# Substitutions in a minibinder against a Lactobacillales tail shaft protein

The binder covers a surface of helices and loops on the tail shaft protein from Lactobacillales, where prolines, leucines and aromatic side chains lie among several acidic residues. The binder itself is a helical minibinder of 93 residues. All structures and outcomes here come from computer predictions, and none has been measured.

Target sequence, possibly one domain of the protein: MKKMKNALRKHYIAPYDPEHPDTVPEESAYLWIAKGVKESAPENDEDTDDAAYFDGDGTPEEIVISKKRGRSFEGHRDYGDAAQNYVADLEDAIGDELLCWYKEVQADGKQLKEGPARLSEIEIGDGEASEFESIKFKITWIKKPTKKAVVSAS

Starting binder sequence: SLAEQILPALIMLARLLIARLERHESMDPRAREELIEELRQRKADLERVLPEVTEARKRRGPDDSPLARRGMTPEQAELVERARATLRRAARQ

Each trial makes one substitution in the best design so far and is compared with that design.

Trial 1. I6→F puts an aromatic ring in the binder's first helix. The isoleucine has no assignable contacts, because the starting design cannot be placed reliably on the target. The substitution improves predicted binding and is carried forward. F6 rests against target A82, N85 and Y86, which suggests that the larger, flatter side chain anchors the binder on this target helix.

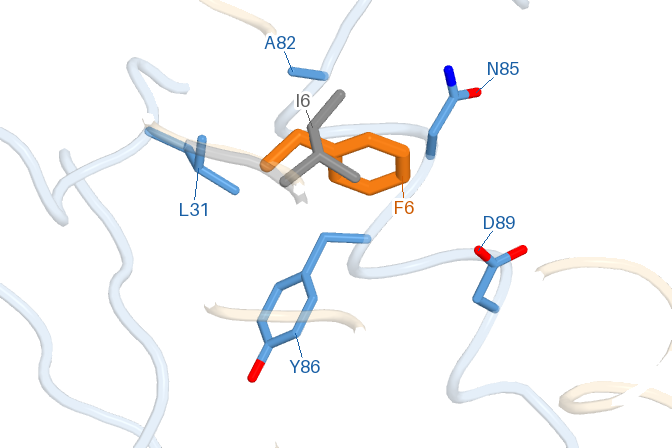
I6→F beside target A82, N85 and Y86, with the old side chain gray, the new one orange and target residues blue. Throughout, dashed lines are the polar contacts of just the one model drawn; only those that persist from model to model count as bonds in the text.

Trial 2. Q5→A shortens the neighboring residue, which hydrogen-bonds to the backbone of target Y30 and lies against target L31. Once it is introduced, the design is predicted to bind far more tightly, and the substitution is kept. A5 touches target A29 and L31, binder E4 reaches target S28, and binder L13 and L17 reach target E97. The small methyl group probably lets the helix settle closer, outweighing the lost hydrogen bond.

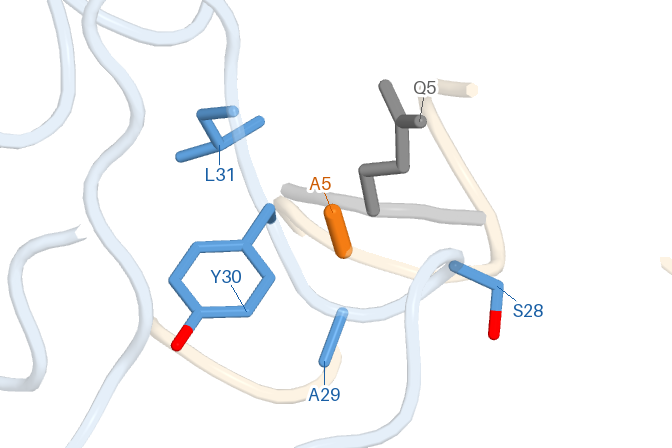
Q5→A beside target S28, A29, Y30 and L31.

Trial 3. M12→F replaces a first-helix methionine lying on target loop residues P15 and D17. It seems very unfavorable to predicted binding, so M12 stays. F12 touches the same two residues, and the contacts do not explain the loss. A rigid ring may follow the loop less well than a flexible chain.

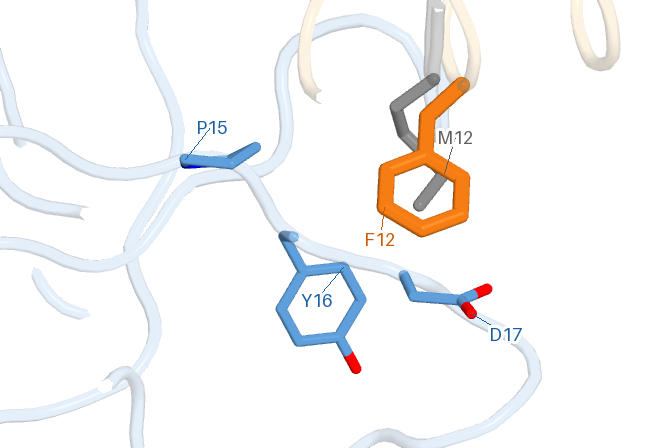
M12→F beside target P15, Y16 and D17.

Trial 4. L17→K places a positive charge where the first helix meets target E97. It greatly weakens predicted binding and is dropped. K17 forms a salt bridge with target E97 and binder L13 gains target Y86, but binder E4 and A5 lose their contacts with target S28, A29 and L31. The charge pair may shift the helix at the expense of its N-terminal end.

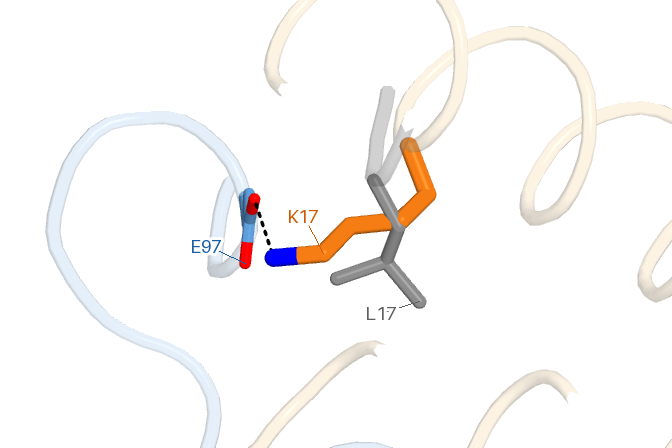
L17→K beside target E97.

Trial 5. F6→I restores the starting isoleucine in place of the ring on target A82, N85 and Y86. With this change the design becomes a much weaker binder in the prediction, and F6 is retained. I6 only grazes target A82. Binder E4 loses target S28, binder A5 loses target L31, and binder R15 loses its salt bridge to target D17. The ring appears to steady the helix even with A5 present.

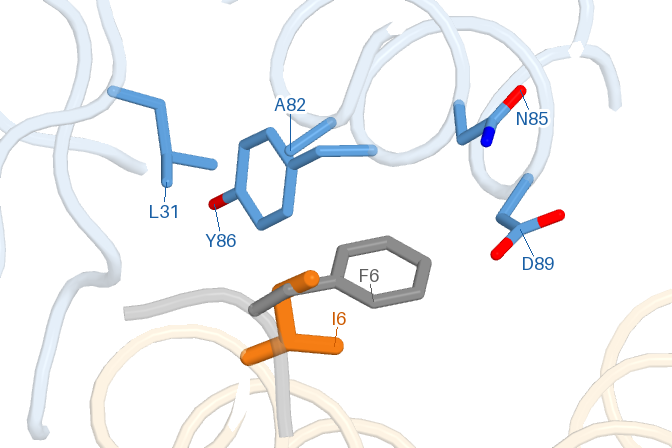
F6→I beside target A82, N85 and Y86.

Trial 6. L16→W enlarges a first-helix residue that contacts target P18 and E97. It appears highly unfavorable to modelled binding and is set aside. The binder no longer takes up a dependable position, so no new contacts can be read. Tryptophan may be too bulky for this space.

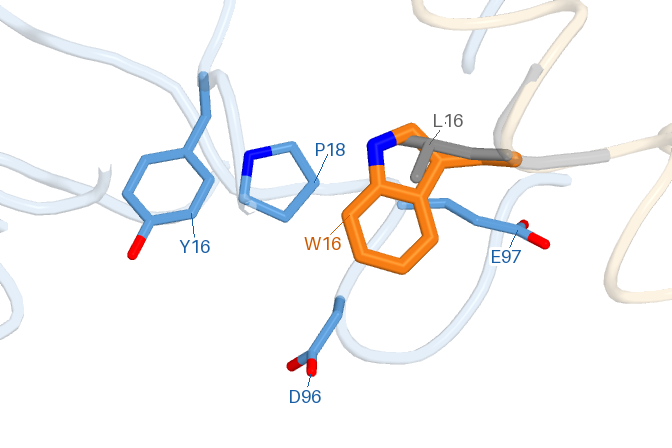
L16→W beside target Y16, P18, D96 and E97.

Trial 7. L17→R exchanges the leucine against target E97 for a long, basic side chain. It weakens predicted binding, though less than lysine does, and is not kept. R17 forms a salt bridge with target E97, while packing is lost between binder E4, R20 and R88 and target S28, E97 and D89, respectively. Again, the new charge pair seems not to repay the disturbance elsewhere.

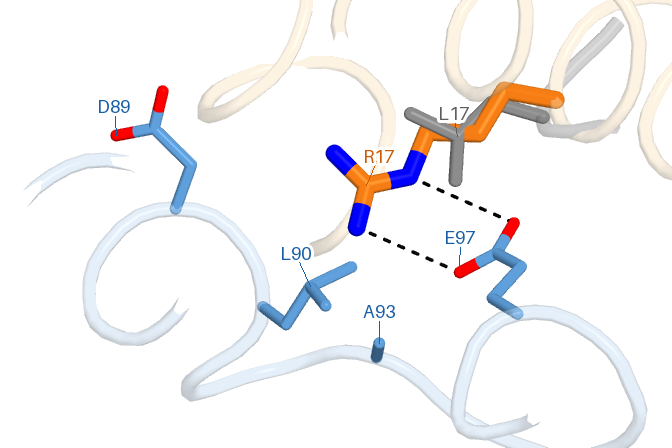
L17→R beside target D89, L90, A93 and E97.

Trial 8. L17→V keeps the residue facing target E97 hydrophobic but shortens it. Once valine is in place, the design is expected to bind far more weakly, so L17 stays. V17 still touches target E97, but binder E4 loses target S28, binder R20 loses target I94, and binder A91 moves from target D92 to A93. Valine's shorter reach and lower preference for helices may both contribute.

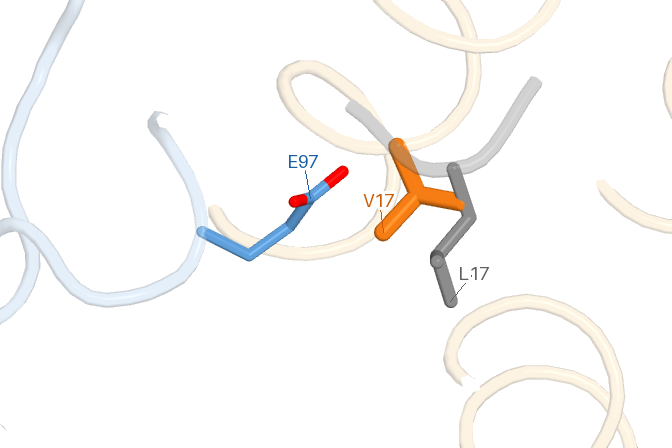
L17→V beside target E97.

Trial 9. F6→Y adds a hydroxyl to the ring resting on target A82, N85 and Y86. It seems unfavorable to computed binding and is dropped. Y6 keeps those contacts and hydrogen-bonds to target D89, but binder R88 stops packing against that aspartate. Binder E4 and L17 also lose target S28 and E97. Accommodating the hydroxyl may nudge the binder out of place.

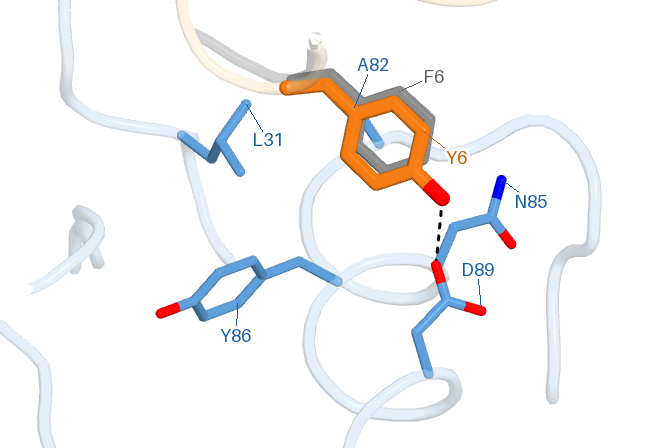
F6→Y beside target A82, N85, Y86 and D89.

Trial 10. M12→Q swaps the methionine on target P15 and D17 for a polar residue of similar length. It sharply weakens predicted binding, and M12 remains. Q12 hydrogen-bonds to the backbone of target Y16 and touches target P18, while binder R15 loses its salt bridge to target D17. Together with the phenylalanine result, this suggests that the loop prefers a side chain that is both nonpolar and flexible.

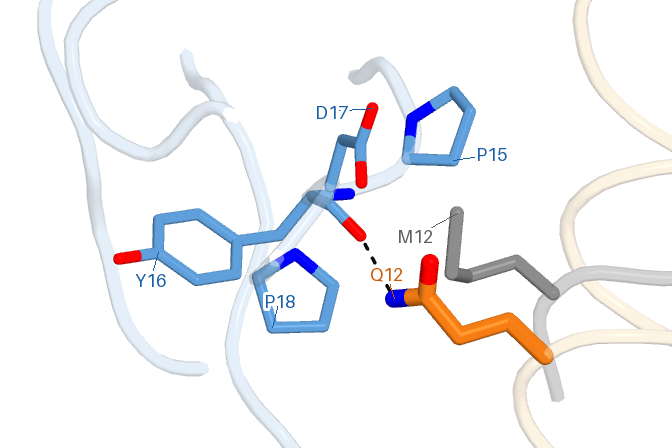
M12→Q beside target P15, Y16, D17 and P18.

Trial 11. E4→K reverses the charge of a residue near the start of the first helix that touches target S28. The design becomes a much weaker predicted binder, so E4 is retained. K4 still touches target S28, and binder L17 loses target E97, a small change that does not explain so large a drop.

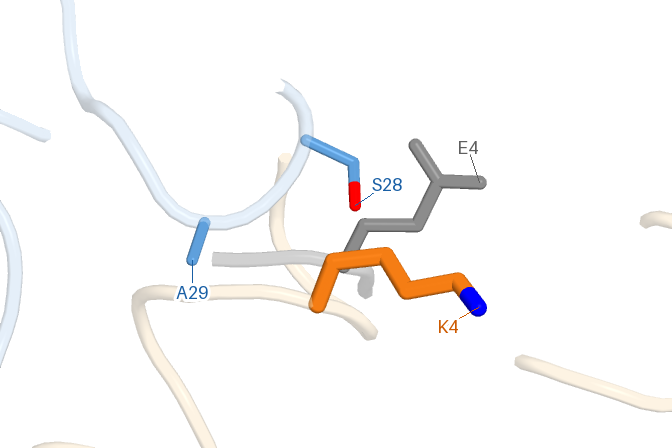
E4→K beside target S28 and A29.

Trial 12. E4→V replaces the same glutamate at target S28 with a short, branched hydrophobe. It appears strongly unfavorable to modelled binding and is set aside. V4 makes no lasting contact with the target. Binder L13 and L17 lose target E97, and binder R88 no longer lies against target D89. Glutamate may stabilize the helix's N-terminal end through its negative charge, which neither lysine nor valine supplies.

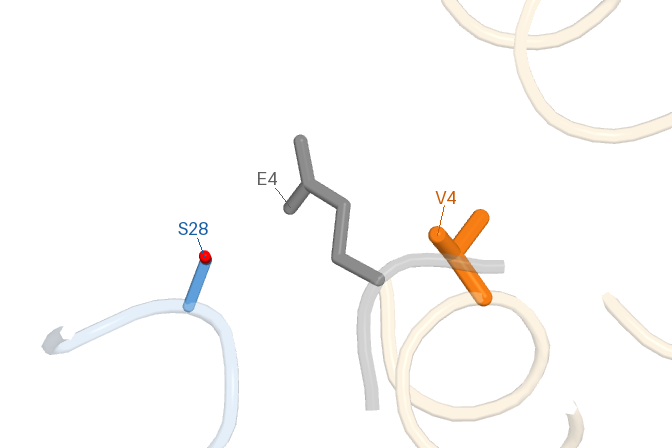
E4→V beside target S28.

Trial 13. L16→Y puts a phenolic ring in place of the leucine touching target P18 and E97. It greatly weakens predicted binding, and L16 stays. As with tryptophan, the binder cannot be positioned with confidence, suggesting that large aromatic residues do not fit here.

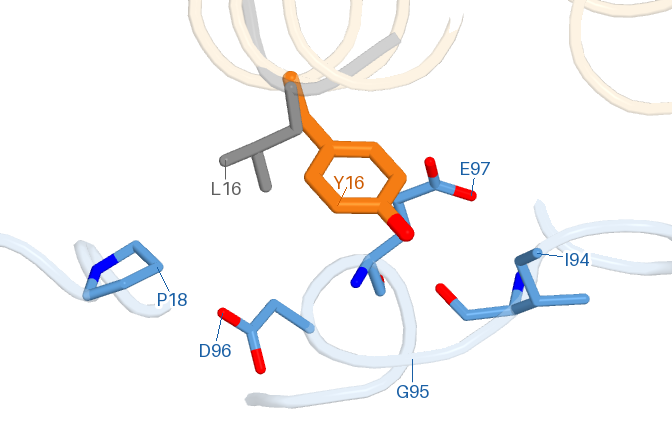
L16→Y, laid onto the earlier design's pose, beside target P18, I94, G95, D96 and E97.

Trial 14. R92→N shortens and neutralizes a residue in the binder's fourth helix that lies against target D92. Once it is introduced, the design is predicted to bind much more weakly, so the arginine stays. Binder N92 still touches target D92, leaving the result unexplained by contacts. Lost attraction to this acidic surface is one possibility.

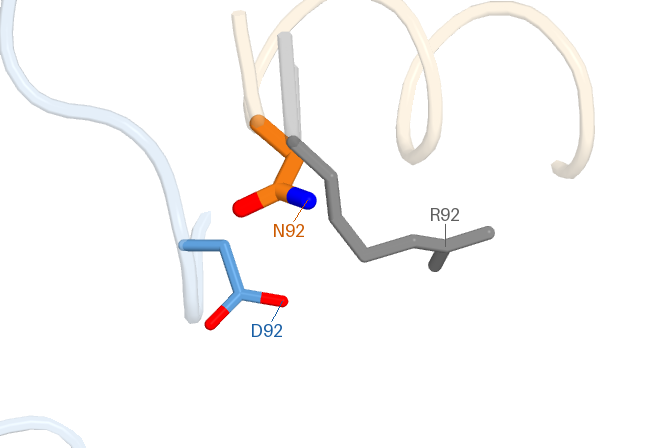
Binder R92→N beside target D92.

Trial 15. L2→Q gives a polar side chain to a position at the start of the first helix, where leucine has no consistent target contact. It seems favorable to predicted binding and is carried forward. Q2 only brushes target Y30, L31, W32 and A82, while binder E4 and R20 stop packing against target S28 and E97. These contacts do not clearly explain the gain, though glutamine may better suit the partly exposed edge of the interface.

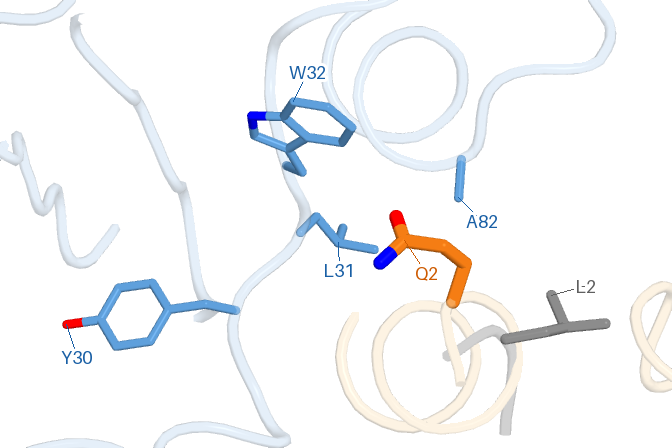
L2→Q beside target Y30, L31, W32 and A82.

Trial 16. R20→H replaces a first-helix arginine that lies on target I94 and forms a salt bridge with target E97. It severely weakens computed binding and is dropped. H20 touches and hydrogen-bonds to target E97, but the salt bridge and the I94 contact are gone. Binder Q2, L13 and L16 gain contacts, while binder A5, L13 and A91 lose others. Histidine, shorter and mostly neutral, probably cannot supply arginine's reach and charge.

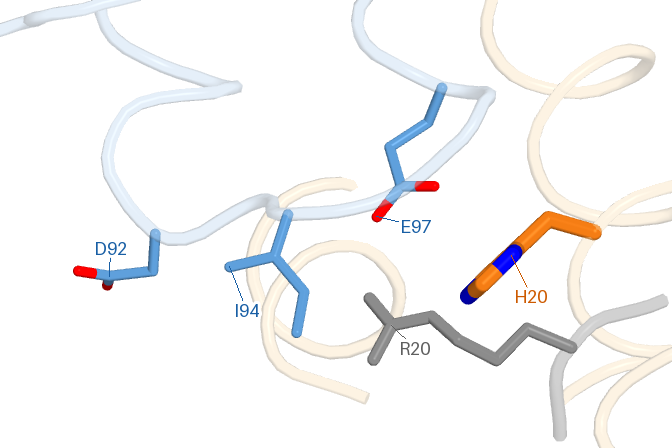
R20→H beside target D92, I94 and E97.

Trial 17. L16→Q makes the residue against target P18 and E97 polar. With it, the design becomes a weaker binder in the prediction, and L16 is retained. Q16 keeps both contacts and hydrogen-bonds to the backbone of target Y16. Binder R20 shifts its packing from target I94 to E97, and binder A91 from target D92 to A93. Glutamine appears to fit better than the aromatics, but its hydrogen bond may not repay the cost of burying a polar group.

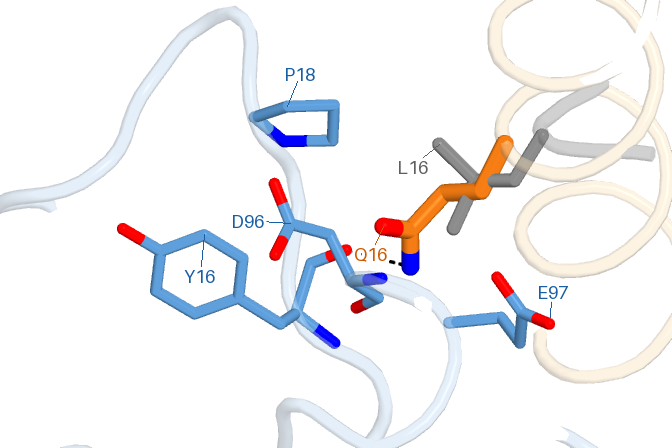
L16→Q beside target Y16, P18, D96 and E97.

The best design overall carries L2→Q, Q5→A and I6→F. It has a confidently modelled interface and ranks far above the start in predicted binding.

Final binder sequence: SQAEAFLPALIMLARLLIARLERHESMDPRAREELIEELRQRKADLERVLPEVTEARKRRGPDDSPLARRGMTPEQAELVERARATLRRAARQ

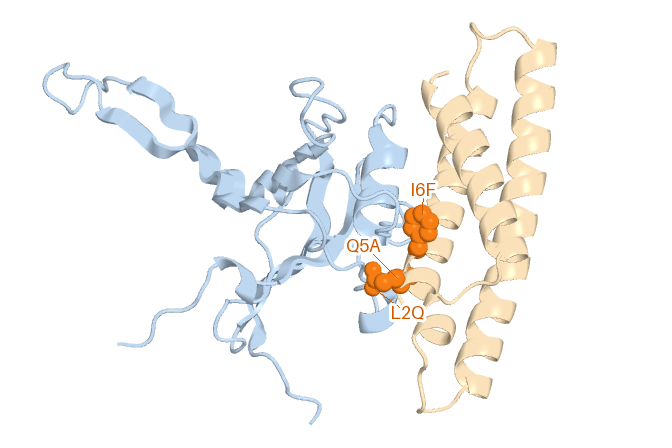
The whole final complex, with the target pale blue, the binder pale orange and the side chains that differ from the start as orange spheres.

The predictions favor a first helix with a closely fitted, nonpolar face. It needs a small residue at position 5 against target A29 and L31, phenylalanine at 6 against target A82, N85 and Y86, flexible methionine at 12 on target P15 and D17, and leucine at 16 against target P18 and E97. Binder A9 and L13 complete this face, though neither is varied here.

Around it, the modelled interface pairs arginines with acidic residues. Binder R15 forms a salt bridge with target D17, binder R20 with target E97, and binder R84 and R88 with target D89, while binder R92 rests on target D92. Of these arginines, only R20 and R92 are tested by substitution. Binder Q2, E4 and L17 are also preferred to the alternatives tried, despite lacking firm contacts in the final complex.

The predictions disfavor aromatic bulk or glutamine at binder positions 12 and 16, and shorter, uncharged replacements for R20 and R92. They also argue against adding a hydrogen bond or salt bridge at the cost of packing elsewhere along the interface.